User: What chemical problem does this site pose? The target is a filamentous hemagglutinin N-terminal domain-containing protein from Arcobacteraceae, possibly just one domain of it.

Target sequence: MFFNHEYKNQFRILKGGLVSLVVASNLYGAPTGGTVVSGTATINQNGNTTNINQSSNKAIINWQDFSIKSNETVNFNQPNANSITLNRVIGNEKSIIDGALNANGQVWLVNSNGVLFGKNAKVNTAGI

Starting minibinder: MTIAYNDGNGKDLKVVSSNDKDDKERVTKKLIRLYREALKRAGLSPKEIAEEIKELKEKYPLD

A model of the two together, with the target as the first chain:
């Protein structure tokens, strides 16, 4: 049928056939494209604040992009201090953390493209 | 590849990163071990963890 150069560039968007892009890439705010793949959580953005409200003790969230600008805040609201959120960035951008990241439990951020903390970063996680 | 995580000491996240200045093989093994630990803490089964590690190695051939 048709083997074009998109097929040679293969597999980034068309892996698994249908790519669900229902997450609005035009959201203004640091983290974008969040999908809860394990556990239970909601992701709400209001102004420059992103609230991840997690009701399960453990959750995994995949993100298209996870960065926090200096005027932005990301809050992980977790059930208790032993709770964990594993954040995996599946897009192609590094994570630049230059704003506030708050959590009342444990937070992991994994990005194959890198994570950099800027001079304005304010990280407050309650770790155990 | 970078993993940032809270190790239980204080408020800050620890950062482990593969970069061109370090021993790539040693850092890669440490990153795989940390990622496996992250998946375990997030509640994945050993089978699910093995699948995730396999996918990671296919995307980033680390050996």
């Amino acid at each position: 049928m048709f083997f074009n150069h998109e097929y040679k560039n293969q597999f980034r968007i068309l892996k698994g056939g249908l790519v669900s892009l229902v997450v609005a890439s035009n959201l203004y705010g640091a983290p974008t494209g969040g999908t809860v793949v394990s556990g239970t959580a909601t992701i709400n953005q209001n102004g420059n604040t992103t609230n991840i409200n997690q009701s399960s003790n453990k959750a995994i969230i995949n993100w298209q992009d996870f960065s926090i600008k200096s005027n932005e805040t990301v809050n992980f609201n977790q059930p208790n201090a032993n709770s964990i959120t594993l954040n995996r960035v599946i897009g192609n951008e590094k994570s630049i953390i230059d704003g506030a990241l708050n959590a009342n439990g444990q937070v992991w951020l994994v990005n194959s493209n890198g994570v950099l903390f800027g001079k304005n970063a304010k990280v407050n996680t309650a770790g155990i | 590849m970078t993993i940032a995580y809270n190790d239980g000491n204080g408020k800050d996240l620890k950062v482990v990163s593969s970069n061109d200045k370090d021993d790539k093989e040693r850092v890669t093994k440490k990153l795989i071990r940390l990622y496996r630990e992250a998946l375990k803490r997030a509640g994945l089964s050993p089978k699910e963890i093995a699948e995730e590690i396999k996918e990671l190695k296919e995307k980033y051939p680390l050996d």

Advisor: The site is mostly strands, with backbone groups that need hydrogen bonds and greasy side chains mixed among polar ones. A binder has to cover the grease without leaving polar groups unpartnered. All structures and binding outcomes here are predictions, not measurements.

The starting binder pairs its first strand with target L109 and N111, while its first helix lies across target I84, L86 and W108. It is the initial working design, and each variant is built on and compared with the working design of the moment.

User: What happens with K to T at position 11, L to K at 39 and R to M at 41?

Advisor: Computed binding goes down. Binder K11 hydrogen-bonds to target T125, L39 grazes target L86 and R88, and R41 hydrogen-bonds to target Q106. The variant has no reliable placement, so its new contacts are unknown, though methionine could not keep arginine's bond.

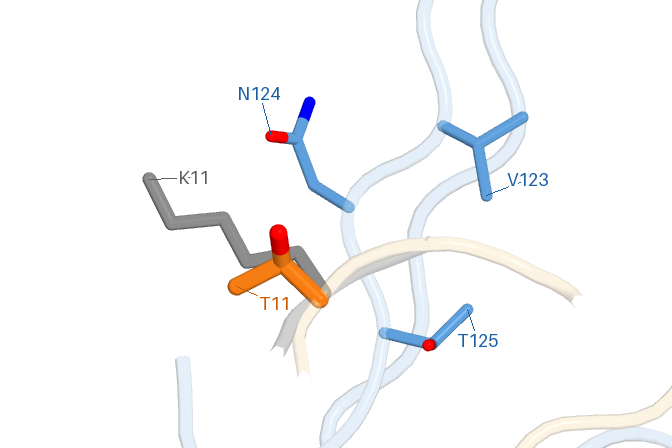
K to T at position 11 near target V123, N124 and T125, with the old side chain gray, the new orange and target residues blue. In every panel, a dashed line is a polar contact in that particular model; the text follows the consensus of the predictions, so the two can differ.

User: And Y to L at position 35 with L to R at 44?

Advisor: This pair is predicted to weaken binding greatly, leaving the pose uncertain. Leucine lacks the hydroxyl that binder Y35 offers target R88, and arginine puts charge where binder L44 meets greasy target I60. Either could matter.

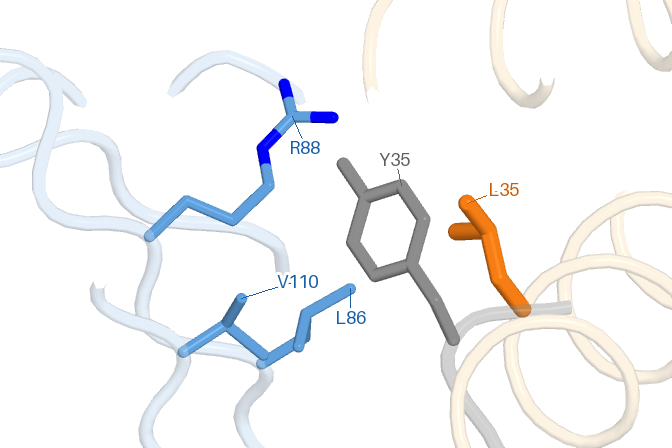
Y to L at position 35, overlaid on the earlier pose, with target L86, R88 and V110.

User: What about A to G at position 38?

Advisor: Computed binding goes up, and this becomes the working design. Alanine in the first helix rests against target L86 and W108, which glycine only brushes. Less contact does not explain a gain, though removing the methyl may let the helix settle differently.

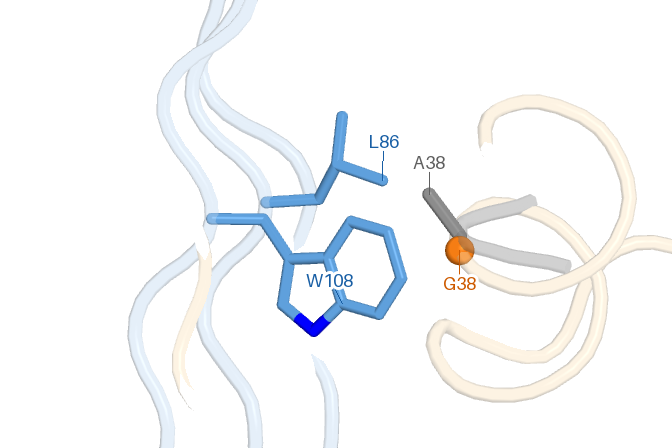
A to G at position 38 beside target L86 and W108.

User: M to L at position 1 and N to I at 6?

Advisor: Predicted binding falls sharply, with no trustworthy pose. Binder M1 holds target S112 through its backbone, and N6 hydrogen-bonds to target V107 and T125. Isoleucine has no side-chain amide for such bonds, a possible but unisolated cause.

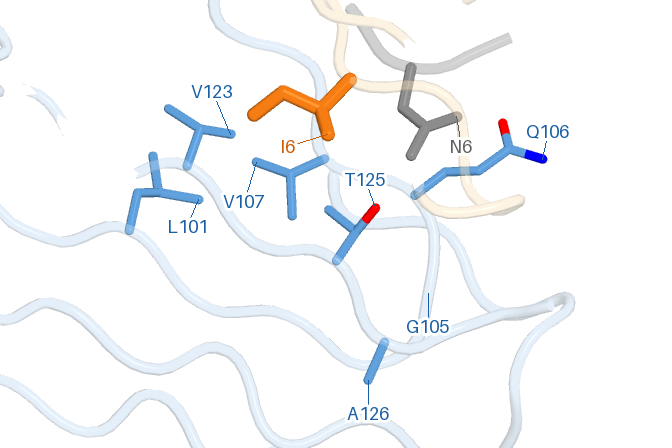
N to I at position 6 among target Q106, V107 and T125.

User: How do D to P at position 12, K to E at 30 and K to E at 59 fare?

Advisor: Together they are predicted to strengthen binding greatly, and all three carry forward. Positions 12 and 30 make no lasting target contact before or after. Binder E59, in the second helix, reaches target R88 as lysine did not, plausibly helped by opposite charges.

The binder also shifts. Its L31 gains target W108 and V110, its I3 leaves V110, and its Y35 trades target R88 for I84. No single replacement can take the credit.

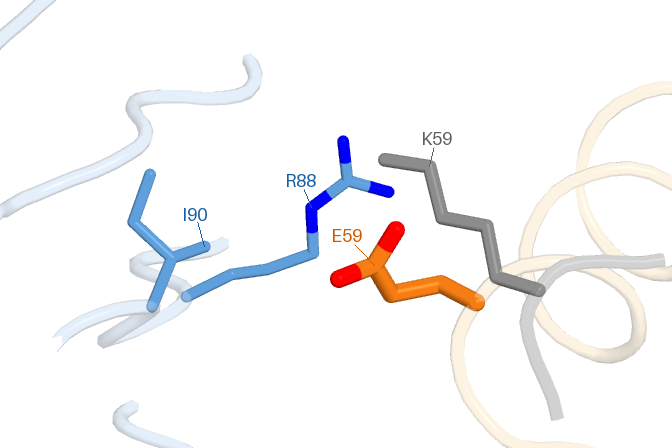
K to E at position 59 near target R88 and I90, with the old binder overlaid on the new pose.

User: Y to F at position 5, N to I at 6 and L to P at 13?

Advisor: Computed binding drops steeply. Binder F5 keeps target W108 and adds Q106. Binder I6 retains backbone pairing with target V107 and gains greasy contacts, but loses asparagine's side-chain bonds to the target backbone at G105 and V107. In the loop, P13 keeps target F117 and V123 but lets go of T125.

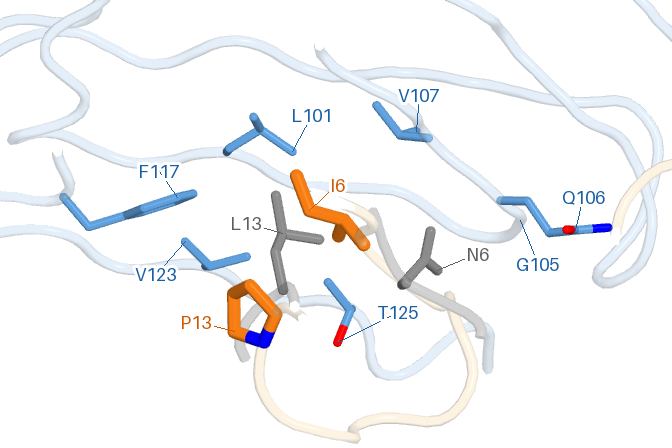
N to I at position 6 and L to P at 13, with target G105, V107, F117 and T125.

User: I to Y at position 3, L to I at 34 and E to L at 52?

Advisor: These are predicted to weaken binding severely, and no dependable pose emerges. Binder I3 and L34 both lean on target W108, where new shapes may fit poorly. Leucine also cannot replace the salt bridge from binder E52 to target K58.

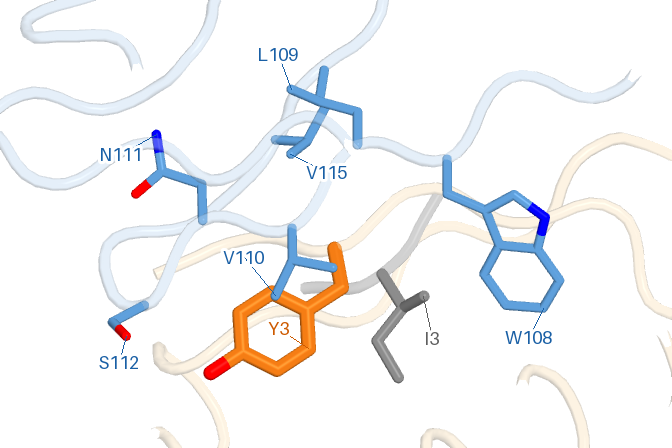
I to Y at position 3, overlaid on the earlier pose, with target W108 and V110.

User: What of N to I at position 6 and L to P at 13 alone?

Advisor: Computed binding again goes far down, so the loss does not require F5. Binder I6 again lacks the amide's bonds, and P13 touches only target V123, giving up F117 and T125. The binder's R41 also loses its bond to target Q106. The two replacements' shares remain unresolved.

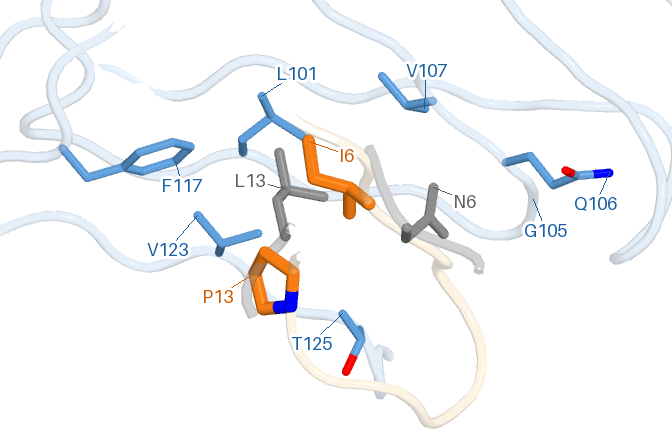
N to I at position 6 and L to P at 13, with target V107, F117 and V123.

User: M to F at position 1 with E to M at 52?

Advisor: The prediction is much weaker binding. Binder F1 keeps methionine's contacts with target S112, but M52 abandons the salt bridge to target K58 and lies against R88. The pose shifts, pulling binder L31 off target W108 and V110. The bridge may help hold the helices in place.

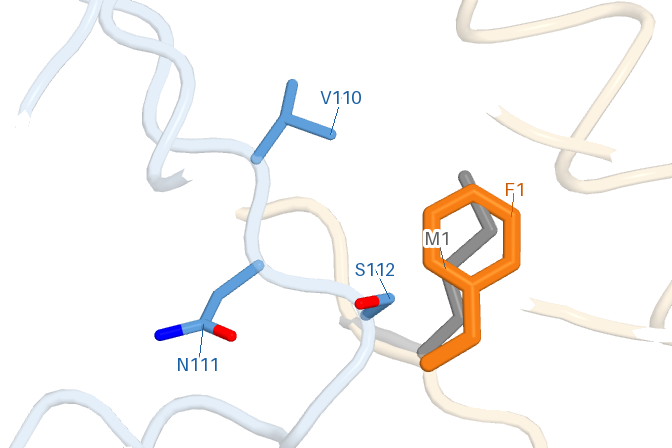
M to F at position 1 beside target V110, N111 and S112.

User: L to M at position 34, R to Q at 41 and Y to Q at 60?

Advisor: Computed binding goes down heavily, and the placement becomes unclear. Binder L34 touches target W108, R41 bonds to target Q106, and Y60 covers target R88 and V110. Losing that broad ring could be costly, but three contacts change at once.

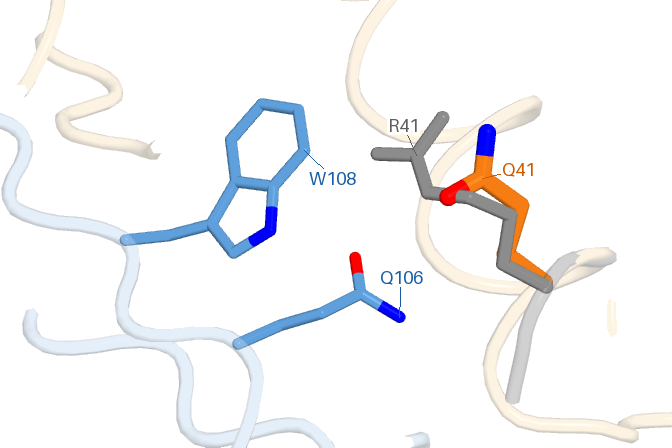
R to Q at position 41, overlaid on the earlier pose, with target Q106 and W108.

User: A to W at position 4?

Advisor: This replacement is predicted to weaken binding substantially. Tryptophan keeps alanine's contacts with target L109 and F117 and adds V107 and V123. However, binder L13 loses target V123, V15 loses target F117, and K11 loses its bond to target T125. The large ring seems to crowd out its neighbors.

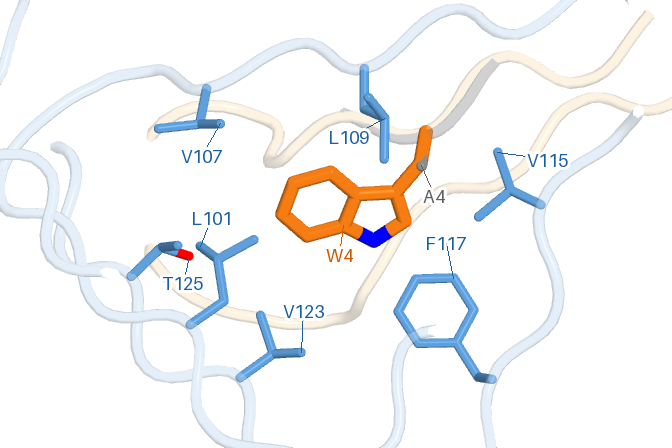
A to W at position 4 among target V107, F117 and V123.

User: N to K at position 19 and T to I at 28?

Advisor: Computed binding goes up, and both join the working design. Neither the loop position, 19, nor the helix position, 28, steadily touches the target before or after, so contacts do not explain this. An effect on the binder's own fold is possible.

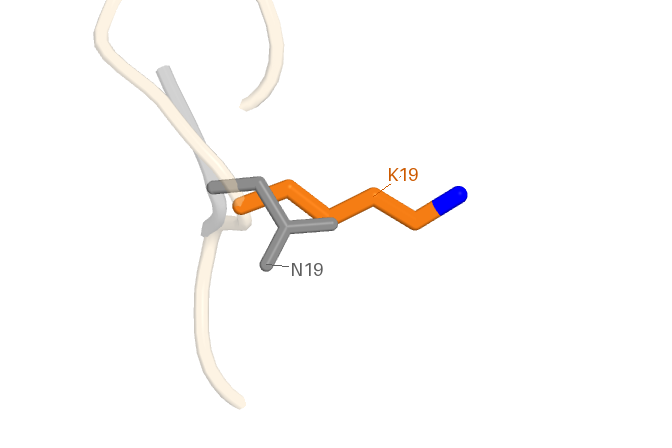
N to K at position 19, with no target residue close enough to draw.

User: Y to N at position 35?

Advisor: Predicted binding plunges, leaving no credible pose. Binder Y35 now spans target I84, L86 and W108. Small, polar asparagine presumably cannot cover that greasy patch.

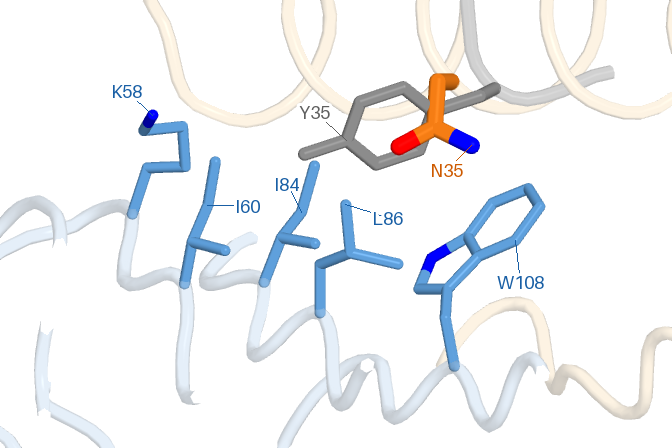
Y to N at position 35 with target I84, L86 and W108.

User: L to S at position 13?

Advisor: Serine is predicted to weaken binding. Leucine nestles against target F117, V123 and T125, whereas serine only skims the last two. This suggests the loop needs hydrophobic reach, which also fits the proline variants.

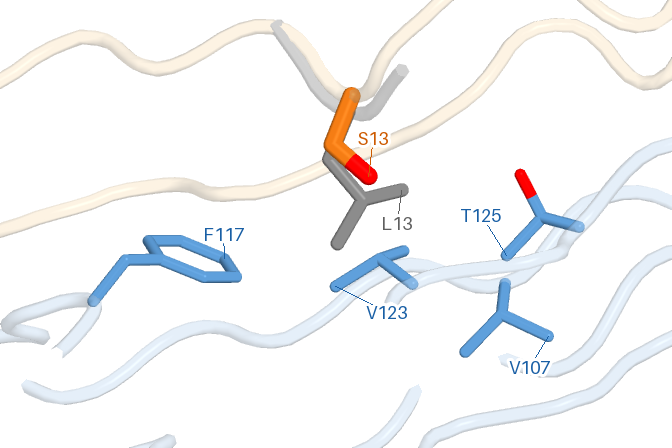
L to S at position 13 with target F117, V123 and T125.

User: I to Q at position 3, A to S at 4 and L to E at 13?

Advisor: Computed binding goes down sharply, without a reliable pose. Binder I3 meets target W108, while A4 and L13 share target F117. All three become polar, probably a poor match for those rings.

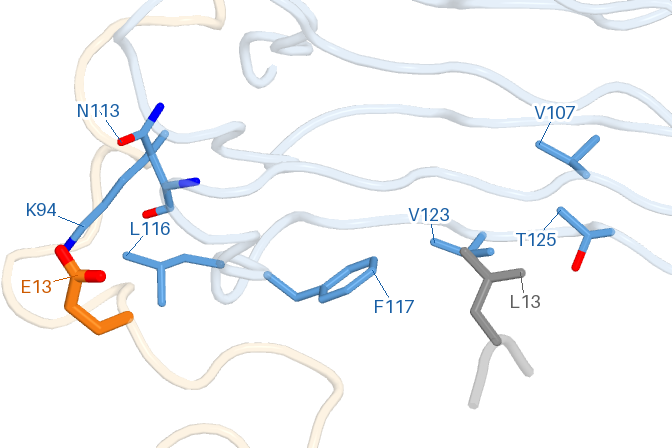
L to E at position 13, overlaid on the earlier pose, with target F117 and V123.

User: T to S at position 2 and L to V at 39?

Advisor: The pair is predicted to weaken binding. Binder S2 keeps threonine's bonds to target N111 and V115, and V39 still touches target I84. Elsewhere, binder N6 gains a bond to target A126, while E55 loses its salt bridge to target R88. That loss may contribute, but the local contacts explain little.

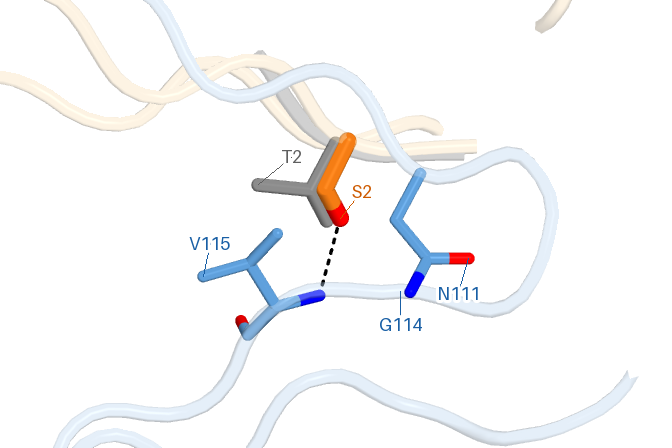
T to S at position 2 with target N111, G114 and V115.

User: G to D at position 8 and L to R at 39?

Advisor: Computed binding declines steeply. Loop position 8 stays clear of the target, while arginine gives up leucine's contact with target I84, perhaps because charge suits it poorly. Binder E59 gains a salt bridge to target R88, but binder M1 and T2 lose bonds to target S112 and V115.

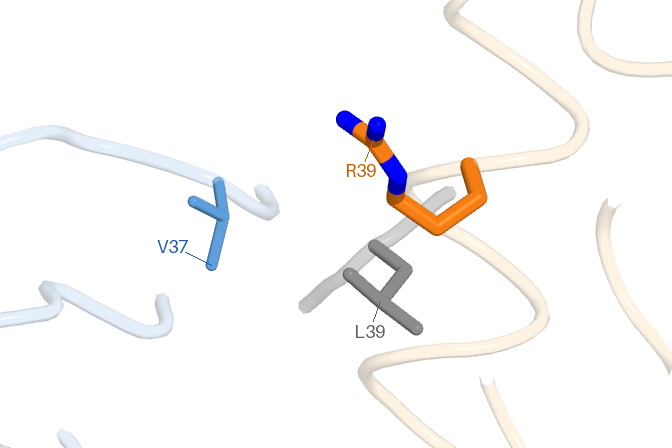
L to R at position 39 near target V37, with the old binder overlaid on the new pose.

User: I to V at position 3 and R to H at 41?

Advisor: Computed binding is essentially unchanged, so the working design stays. Valine keeps target W108 and adds V110. Binder R41 by now only grazes target N82 and Q106, and histidine hydrogen-bonds to N82. Both replacements seem tolerated, though their effects could cancel.

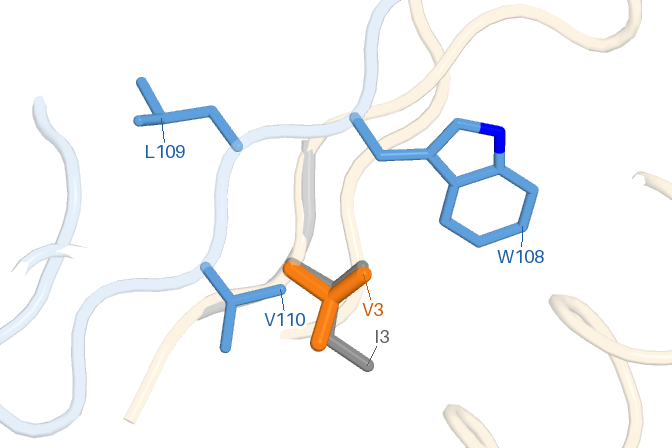
I to V at position 3 with target W108, L109 and V110.

User: Y to P at position 5?

Advisor: Proline is predicted to weaken binding drastically, and the pose is unresolved. It removes the ring lying against target W108 and lacks a backbone NH, so it probably also disrupts the binder's first strand.

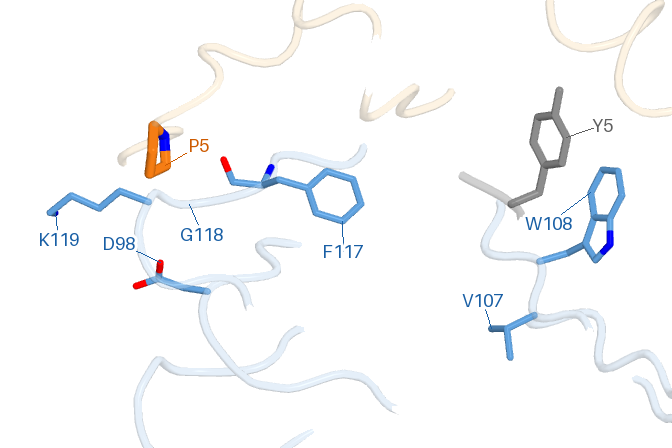
Y to P at position 5, overlaid on the earlier pose, with target V107 and W108.

User: Which design comes out best overall?

Advisor: The one carrying P12, K19, I28, E30, G38 and E59. Its computed binding is far above the start's, and its interface is confidently predicted.

Final sequence: MTIAYNDGNGKPLKVVSSKDKDDKERVIKELIRLYREGLKRAGLSPKEIAEEIKELKEEYPLD

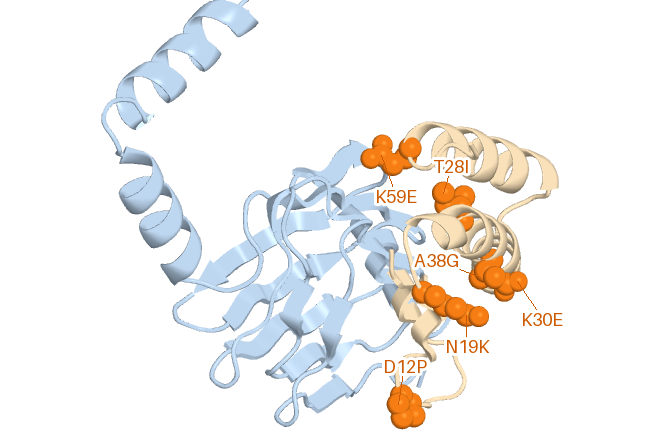
The whole final complex, with the target pale blue, the binder pale orange and side chains that differ from the start as orange spheres.

User: So what does this target want from a binder?

Advisor: The predictions favor a strand, binder positions 1 to 6, hydrogen-bonded to target S112, N111, L109 and V107. They favor a branched hydrophobic residue at 3, a small one at 4, a ring at 5 and leucine at 13 to cover target F117 and V123.

On the first helix, they favor hydrophobic residues at 31, 34 and 39, tyrosine at 35 and glycine at 38, over target I84, L86, W108 and V110. Glutamates at 52, 55 and 59 complement target K58 and R88, and binder Y60 covers R88 and V110. Support for binder N6, most of these hydrophobic residues and the acids comes from contacts and combined replacements, so it is less certain.

Single replacements show most clearly what the predictions disfavor: great bulk at 4, proline at 5, and small polar side chains at 13 or 35.